Researcher: The target is dynein light chain from Cyclophyllidea.

Target sequence: MSLQKLKIDCEEGLLDTAIEAARKALSQSDSNRSRASYVRRVMDEKYGQAWCCVVGRDFGSELPYLPNHFAFFTVDNVSFLVCKSSENVIT

Starting binder: MPPRRRARFRIGLPSKDGPGPGVVIGTVYVDFDVSDPEALRDLQDILDNLQYGFPDARLVVEVRPI

In silico complex, binder last:
């Protein structure tokens, strides 16, 4: 499996979790919906709600994420965007 | 060459009236092939995931050729 990090703004432990979840999602599903749902659930469970996960090919983004909670990477030509929204900040 | 399209998902916080997204706080671009039978499903999945992450946002999607 190949890994390409596109934009990372998170701690290594969080990144490792996101990449491992992405690899597992690829091995257990051919559906990008199922892959995104799986990764989102892993991140919500380990790091608290709410995580946004987008899975696909040929996409880019500019999202208002909580600092230190963003990973955008490609595994085997499938791109995974994983971030926690700044709009979930306590008001 | 199959025709390619770009879907632009604008994520906005509506401030007042109007049909648009309001203040745009984020964007996702997806390039896809119109011949891809899963393309519309993938776009819907992205929309659903963005709505989950930004539950108070209004999402506007625009598709253009590239």
């Amino acid at each position: 499996m190949s890994l390409q990090k596109l934009k990372i703004d998170c701690e290594e432990g969080l990144l490792d979790t996101a990449i491992e979840a992405a690899r597992k999602a690829l091995s257990q599903s051919d559906s990008n919906r199922s892959r995104a749902s799986y990764v989102r659930r892993v991140m919500d469970e380990k790091y608290g709600q709410a995580w946004c996960c987008v899975v696909g090919r040929d996409f880019g983004s500019e999202l208002p994420y909580l600092p230190n909670h963003f990973a955008f990477f490609t595994v085997d030509n499938v791109s995974f965007l994983v971030c926690k929204s700044s709009e979930n900040v306590i008001t | 060459m199959p025709p390619r399209r770009r879907a632009r998902f604008r994520i906005g916080l509506p401030s007042k009236d109007g049909p648009g997204p309001g203040v745009v706080i984020g964007t996702v671009y997806v390039d896809f092939d119109v011949s891809d039978p899963e393309a519309l499903r993938d776009l819907q999945d992205i929309l659903d995931n963005l709505q989950y992450g930004f539950p108070d946002a209004r999402l506007v999607v625009e598709v253009r050729p590239i």

Modeller: Every structure and outcome here is computed, with nothing measured in a lab.

Researcher: The first trial is Y52Q. The binder's helical Y52 rests against target R40 and A50 and hydrogen-bonds to D44. Is the variant predicted to bind more strongly?

Modeller: No, it appears comparable, so the start remains the working design. Glutamine bonds to target S37 instead. Binder N49 loses its hydrogen bonds, but new packing by N49 and F54 may compensate.

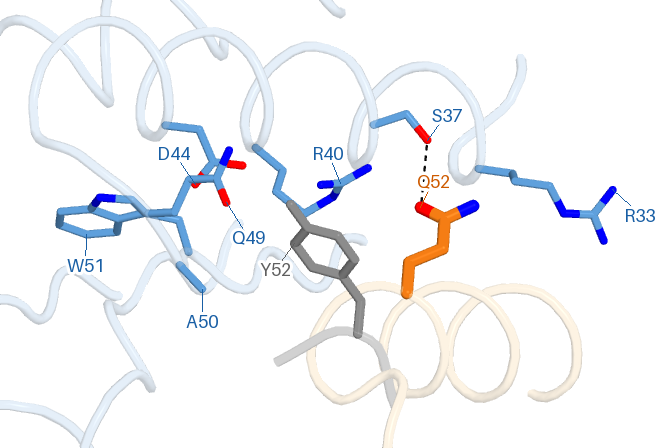
Y52Q near target S37, R40 and D44, with the old side chain gray, the new one orange and target residues blue. The close-ups each come from a single predicted structure, whose polar contacts are dashed; only those that persist from model to model count as bonds in the text.

Researcher: How does L50N/F54L look for binding? Helical L50 grazes target C52, V54 and L63, while F54, in a loop, sits against L63, P64 and S85.

Modeller: Poor; predicted binding deteriorates, with no reliable pose. Both replacements remove nonpolar surface from a largely greasy patch, and either could be responsible.

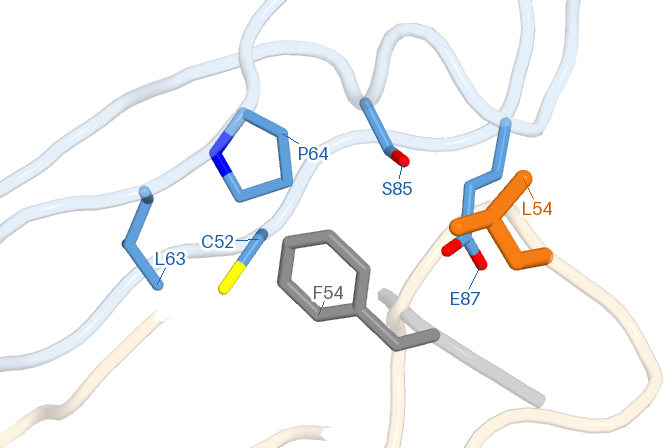
F54L overlaid on the earlier pose, near target L63, P64 and S85.

Researcher: I46, in the helix, touches target V54. Up, down or flat after I46M?

Modeller: Flat in the prediction, so isoleucine stays. Methionine keeps V54 and reaches target F59, while binder N49 and Y52 lose hydrogen bonds. The site seems to tolerate another hydrophobic shape.

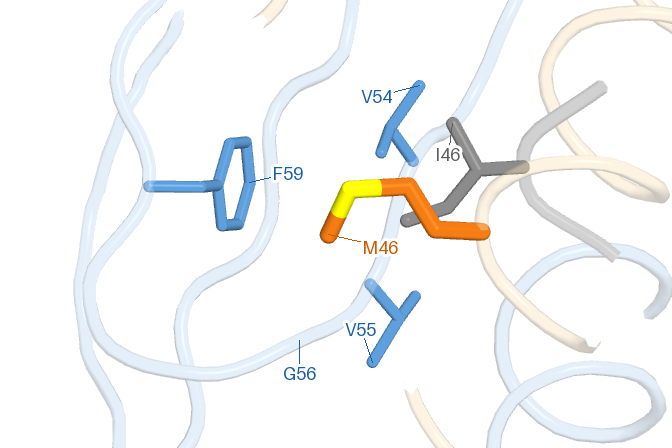
I46M near target V54 and F59.

Researcher: Would G26H/Y29I be a gain or a loss? In the binder's second strand, G26 skims target E62 and P64, and Y29 pairs backbones with G60.

Modeller: A large predicted loss, leaving no dependable pose. Histidine may crowd the space glycine leaves, or isoleucine may suit the strand's face less than a ring.

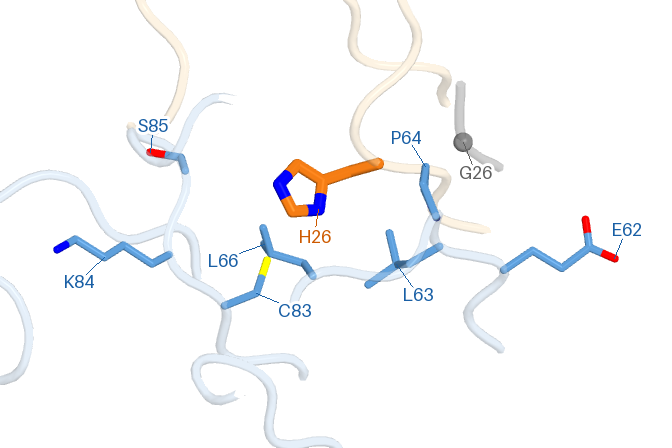
G26H near target E62, L63 and P64.

Researcher: Does Y52A/F54N weaken binding? Y52 meets target R40, D44 and A50; F54 meets L63, P64 and S85.

Modeller: Yes, severely in the prediction, and the pose is uncertain. Losing both rings probably strips away too much packing, though their shares can't be separated.

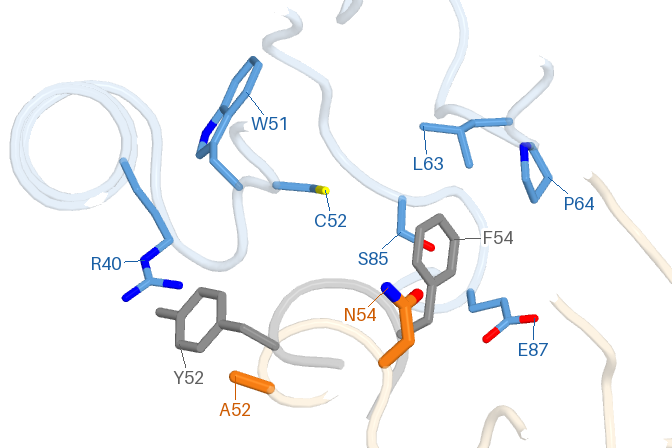
Y52A/F54N overlaid on the earlier pose, near target R40, L63 and P64.

Researcher: If the working design acquires Y29W/E62T, which way would binding move? Y29 pairs with target G60; the binder's own E62, in its third strand, has no steady target contact.

Modeller: Upward, by the prediction, and both are carried forward. Tryptophan keeps the backbone bond and lies over target G60 and S61, where glycine plausibly leaves room for a broad ring. T62 makes no lasting contact, but an indirect contribution remains possible.

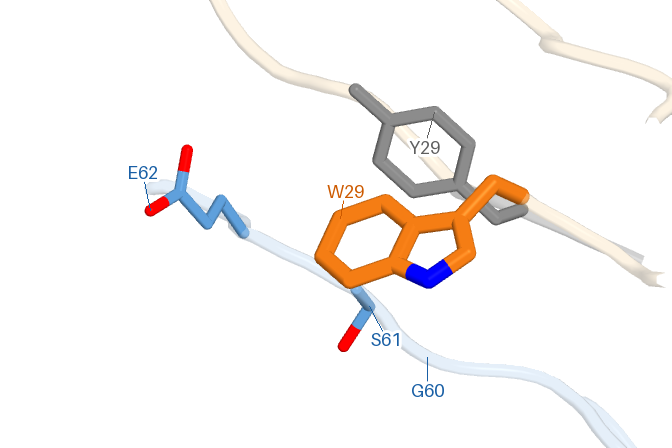
Y29W near target G60, S61 and E62.

Researcher: Is T27I/F54Y predicted to bind more strongly? T27 pairs backbones with target E62, and F54 now touches L63 and S85.

Modeller: Yes, it appears stronger, and both join the working design. I27 keeps the pairing. Y54 fits against target C52, L63, P64 and S85 and hydrogen-bonds to the P64 backbone. That bond may help, as may isoleucine's preference for strands.

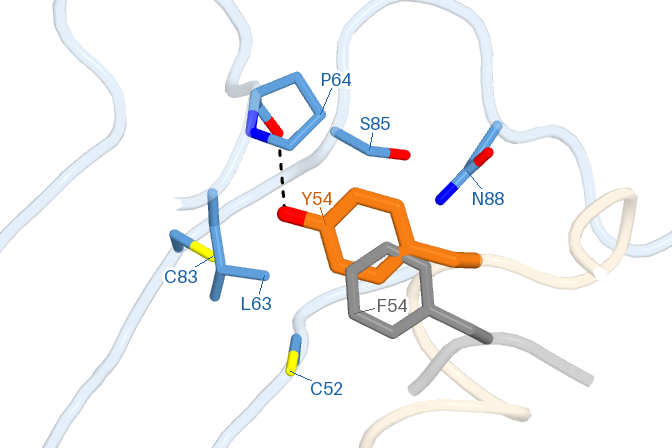
F54Y near target C52, L63, P64 and S85.

Researcher: How does N49L/Y52H look? Helical N49 hydrogen-bonds to target R40 and the backbone of C53, which it also packs against. Y52 covers R40, A50, W51 and I90 and bonds to D44.

Modeller: Very poor; predicted binding falls sharply. Leucine moves to target A36 and V54, histidine holds only R40, and binder G53 loses its bond to target S85. Together they seem to loosen this end of the helix.

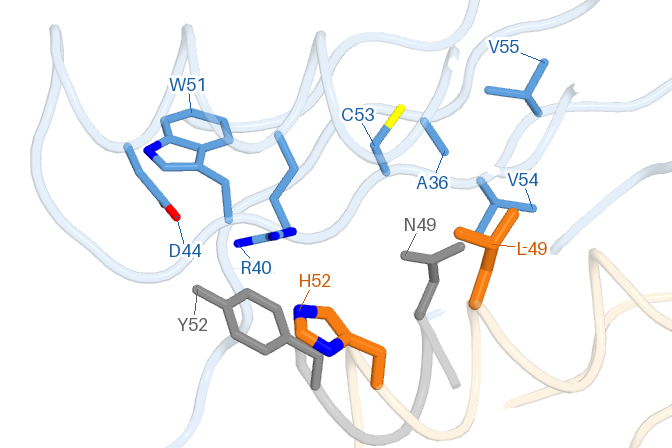
N49L/Y52H near target A36, R40 and V54.

Researcher: Up, down or flat after N49Q alone, at that residue touching target R40 and C53?

Modeller: Far down, as modelled. Glutamine reaches target N32, R33, A36 and V55, and the pose shifts, breaking strand contacts with F59, L63 and P64. One extra methylene seems enough to disturb the fit.

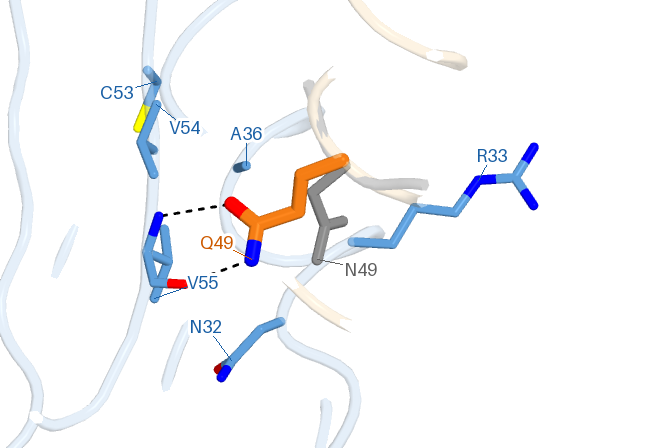
N49Q near target N32, R33, A36 and V55, with the old binder overlaid on the new pose.

Researcher: D31, in the second strand, pairs backbones with target D58. Would D31N be a gain or a loss?

Modeller: A predicted gain, and it enters the working design. Asparagine keeps the pairing and adds a hydrogen bond and packing with D58. A neutral amide probably relieves repulsion between two acids.

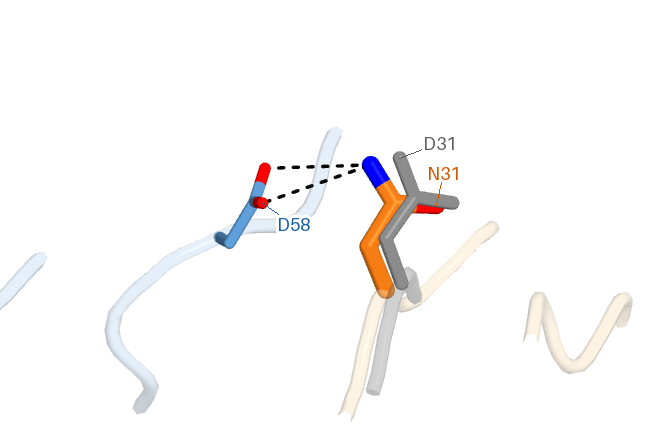
D31N beside target D58.

Researcher: Does Y52R weaken binding? Y52 now lies against target R40, D44, A50 and W51, bonding to D44.

Modeller: Yes, it is expected to. Arginine retains only the R40 contact, bringing two positive charges together. Repulsion and reduced packing likely both cost something.

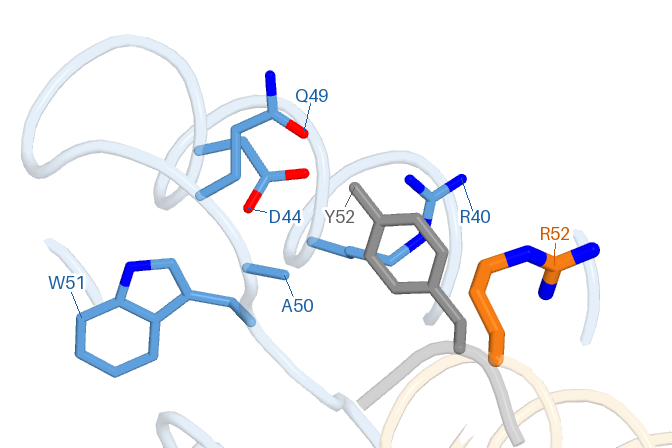
Y52R near target R40, D44 and W51.

Researcher: Suppose the working design acquires Y52R/G53L. Y52 has those same contacts, and G53, ending the helix, bonds through its backbone to target S85. Which way would binding move?

Modeller: Steeply downward in the prediction. R52 forms a salt bridge with target D44 but remains near R40. L53 contacts C52, C83 and S85 without glycine's hydrogen bond, and may displace its neighbours, since binder N49 and Y54 lose packing.

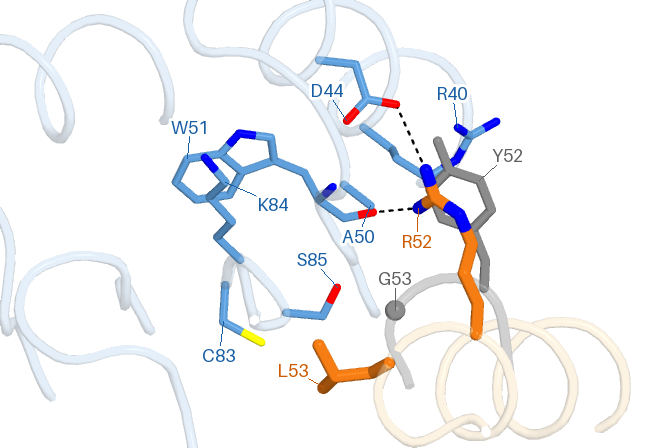
Y52R/G53L near target R40, D44, C83 and S85.

Researcher: Is I27Q/W29S predicted to bind more strongly? I27 pairs with target E62, while W29 pairs with G60 and covers G60 and S61.

Modeller: No, it appears weaker. Both backbone bonds survive, but serine cannot supply the ring's packing. That is a likely cause, though Q27 may contribute.

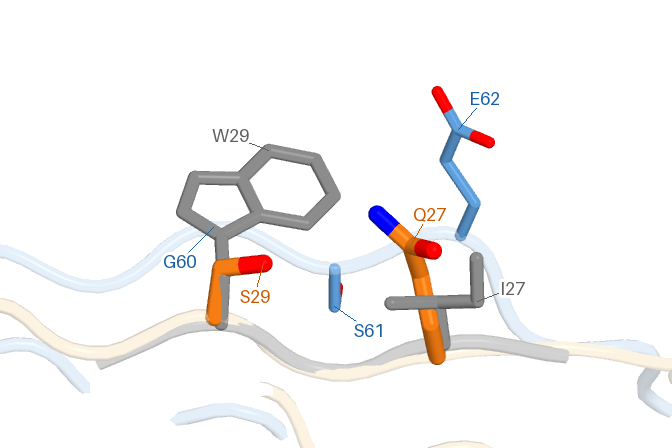
I27Q/W29S near target G60, S61 and E62.

Researcher: How does D42N look? This helical aspartate only brushes target N32.

Modeller: Very poor; computed binding drops greatly. Asparagine brushes N32 just as lightly, and the small changes elsewhere don't explain so large a loss.

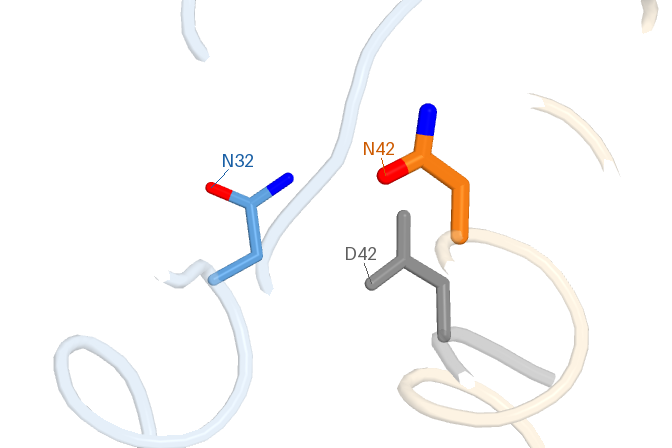
D42N beside target N32.

Researcher: Up, down or flat after G53L alone, where glycine's backbone bonds to target S85?

Modeller: Far down in the prediction, even with Y52 intact. Leucine touches target C52 and S85, but the hydrogen bond disappears and binder I11, N49 and Y52 lose packing. The site probably needs glycine's small size or backbone freedom.

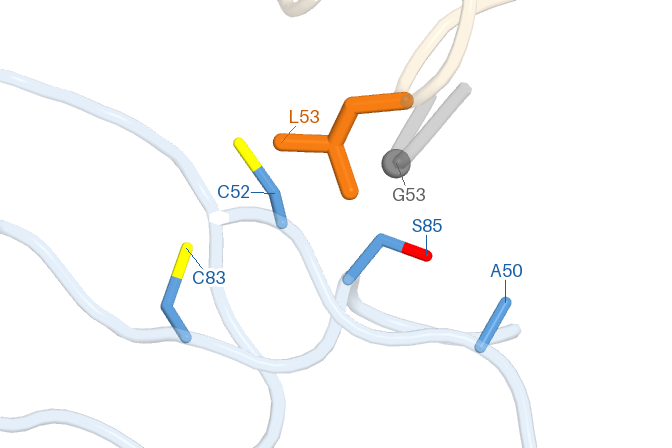
G53L near target C52, C83 and S85.

Researcher: Would V28L/N49V be a gain or a loss? V28, in the second strand, touches target L63; N49 packs against C53 and bonds to its backbone.

Modeller: A predicted loss. Leucine trades L63 for target V54 and S61. Valine touches C52 and has no side-chain group for hydrogen bonding. Binder Y52 and Y54 also lose contacts, suggesting a poorer fit from either replacement or both.

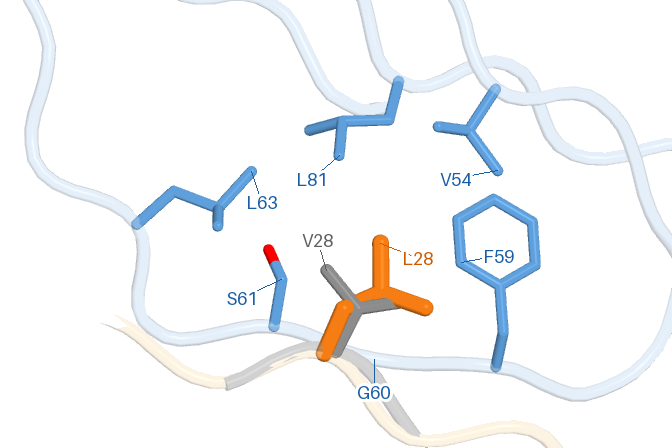
V28L near target V54, S61 and L63.

Researcher: Does V28I/Y54I weaken binding? V28 touches target L63, and Y54 sits among C52, L63, P64 and S85, bonding to the P64 backbone.

Modeller: Yes, greatly, as predicted. I28 keeps L63 and adds target S61, whereas I54 touches only V89. The vacated tyrosine site is the likelier cause, though it isn't isolated.

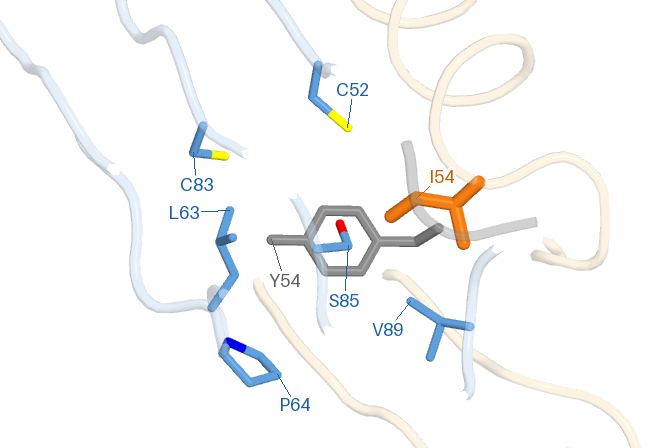
Y54I near target L63, P64, S85 and V89.

Researcher: If the working design acquires W29R, replacing the ring over target G60 and S61, which way would binding move?

Modeller: Sharply downward, by the prediction. Arginine keeps the backbone bond and gains a salt bridge with target E62, but the ring's packing goes and binder N49 loses its bond to target C53. The charge pair seems a poor substitute for a flat surface.

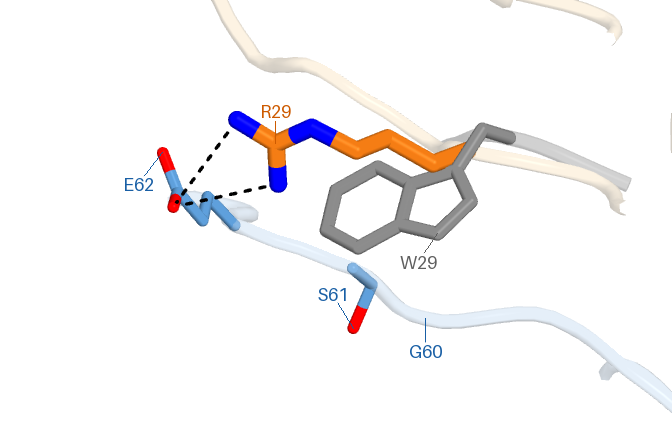
W29R near target G60, S61 and E62.

Researcher: Is W29F/Y54E predicted to bind more strongly? W29 covers target G60 and S61; Y54 meets C52, L63, P64 and S85.

Modeller: No, it appears far weaker, without a trustworthy pose. Glutamate would put charge into a largely nonpolar site, and phenylalanine offers less surface than tryptophan. Either could matter.

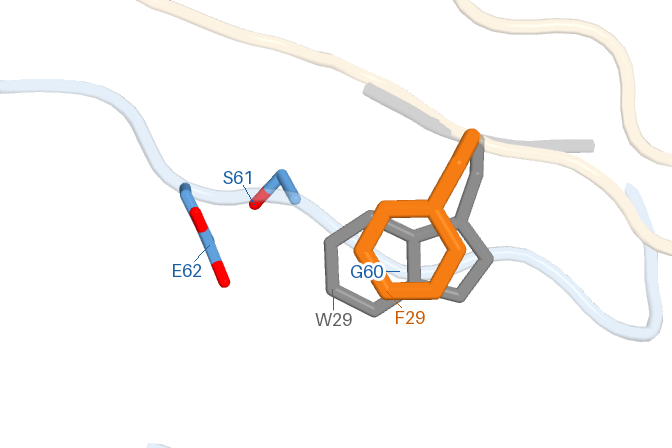
W29F near target G60, S61 and E62.

Researcher: Which design comes out best overall?

Modeller: The one carrying T27I/Y29W/D31N/F54Y/E62T. It is predicted to bind far better than the start, with a confidently modelled interface.

Its sequence: MPPRRRARFRIGLPSKDGPGPGVVIGIVWVNFDVSDPEALRDLQDILDNLQYGYPDARLVVTVRPI

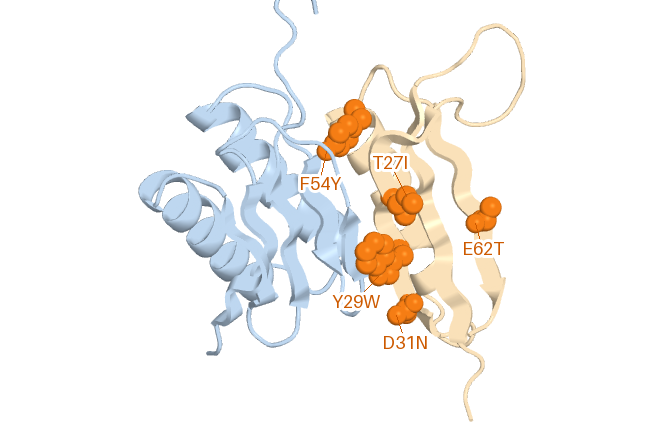
The final complex, with the target pale blue, the binder pale orange and side chains that differ from the start as orange spheres.

Researcher: What does this target want from a binder?

Modeller: The predictions favor a strand pairing through binder positions 27, 29 and 31 with target E62, G60 and D58. Position 29 does best with a broad ring, and 31 with a neutral amide. Nonpolar residues at binder 11, 25, 28, 30 and 46 cover target V54, F59, L63 and P64.

Along the binder's helix and following loop, they favor a short amide at 49, glycine at 53 and tyrosine at 54, although every change at 54 came with another replacement. Tyrosine suits 52, where glutamine was tolerated in the starting design. D42 is worth keeping, for unclear reasons.

They argue against arginine at binder 29 or 52, a longer side chain at 49, bulk at 53, and giving up the ring at 54.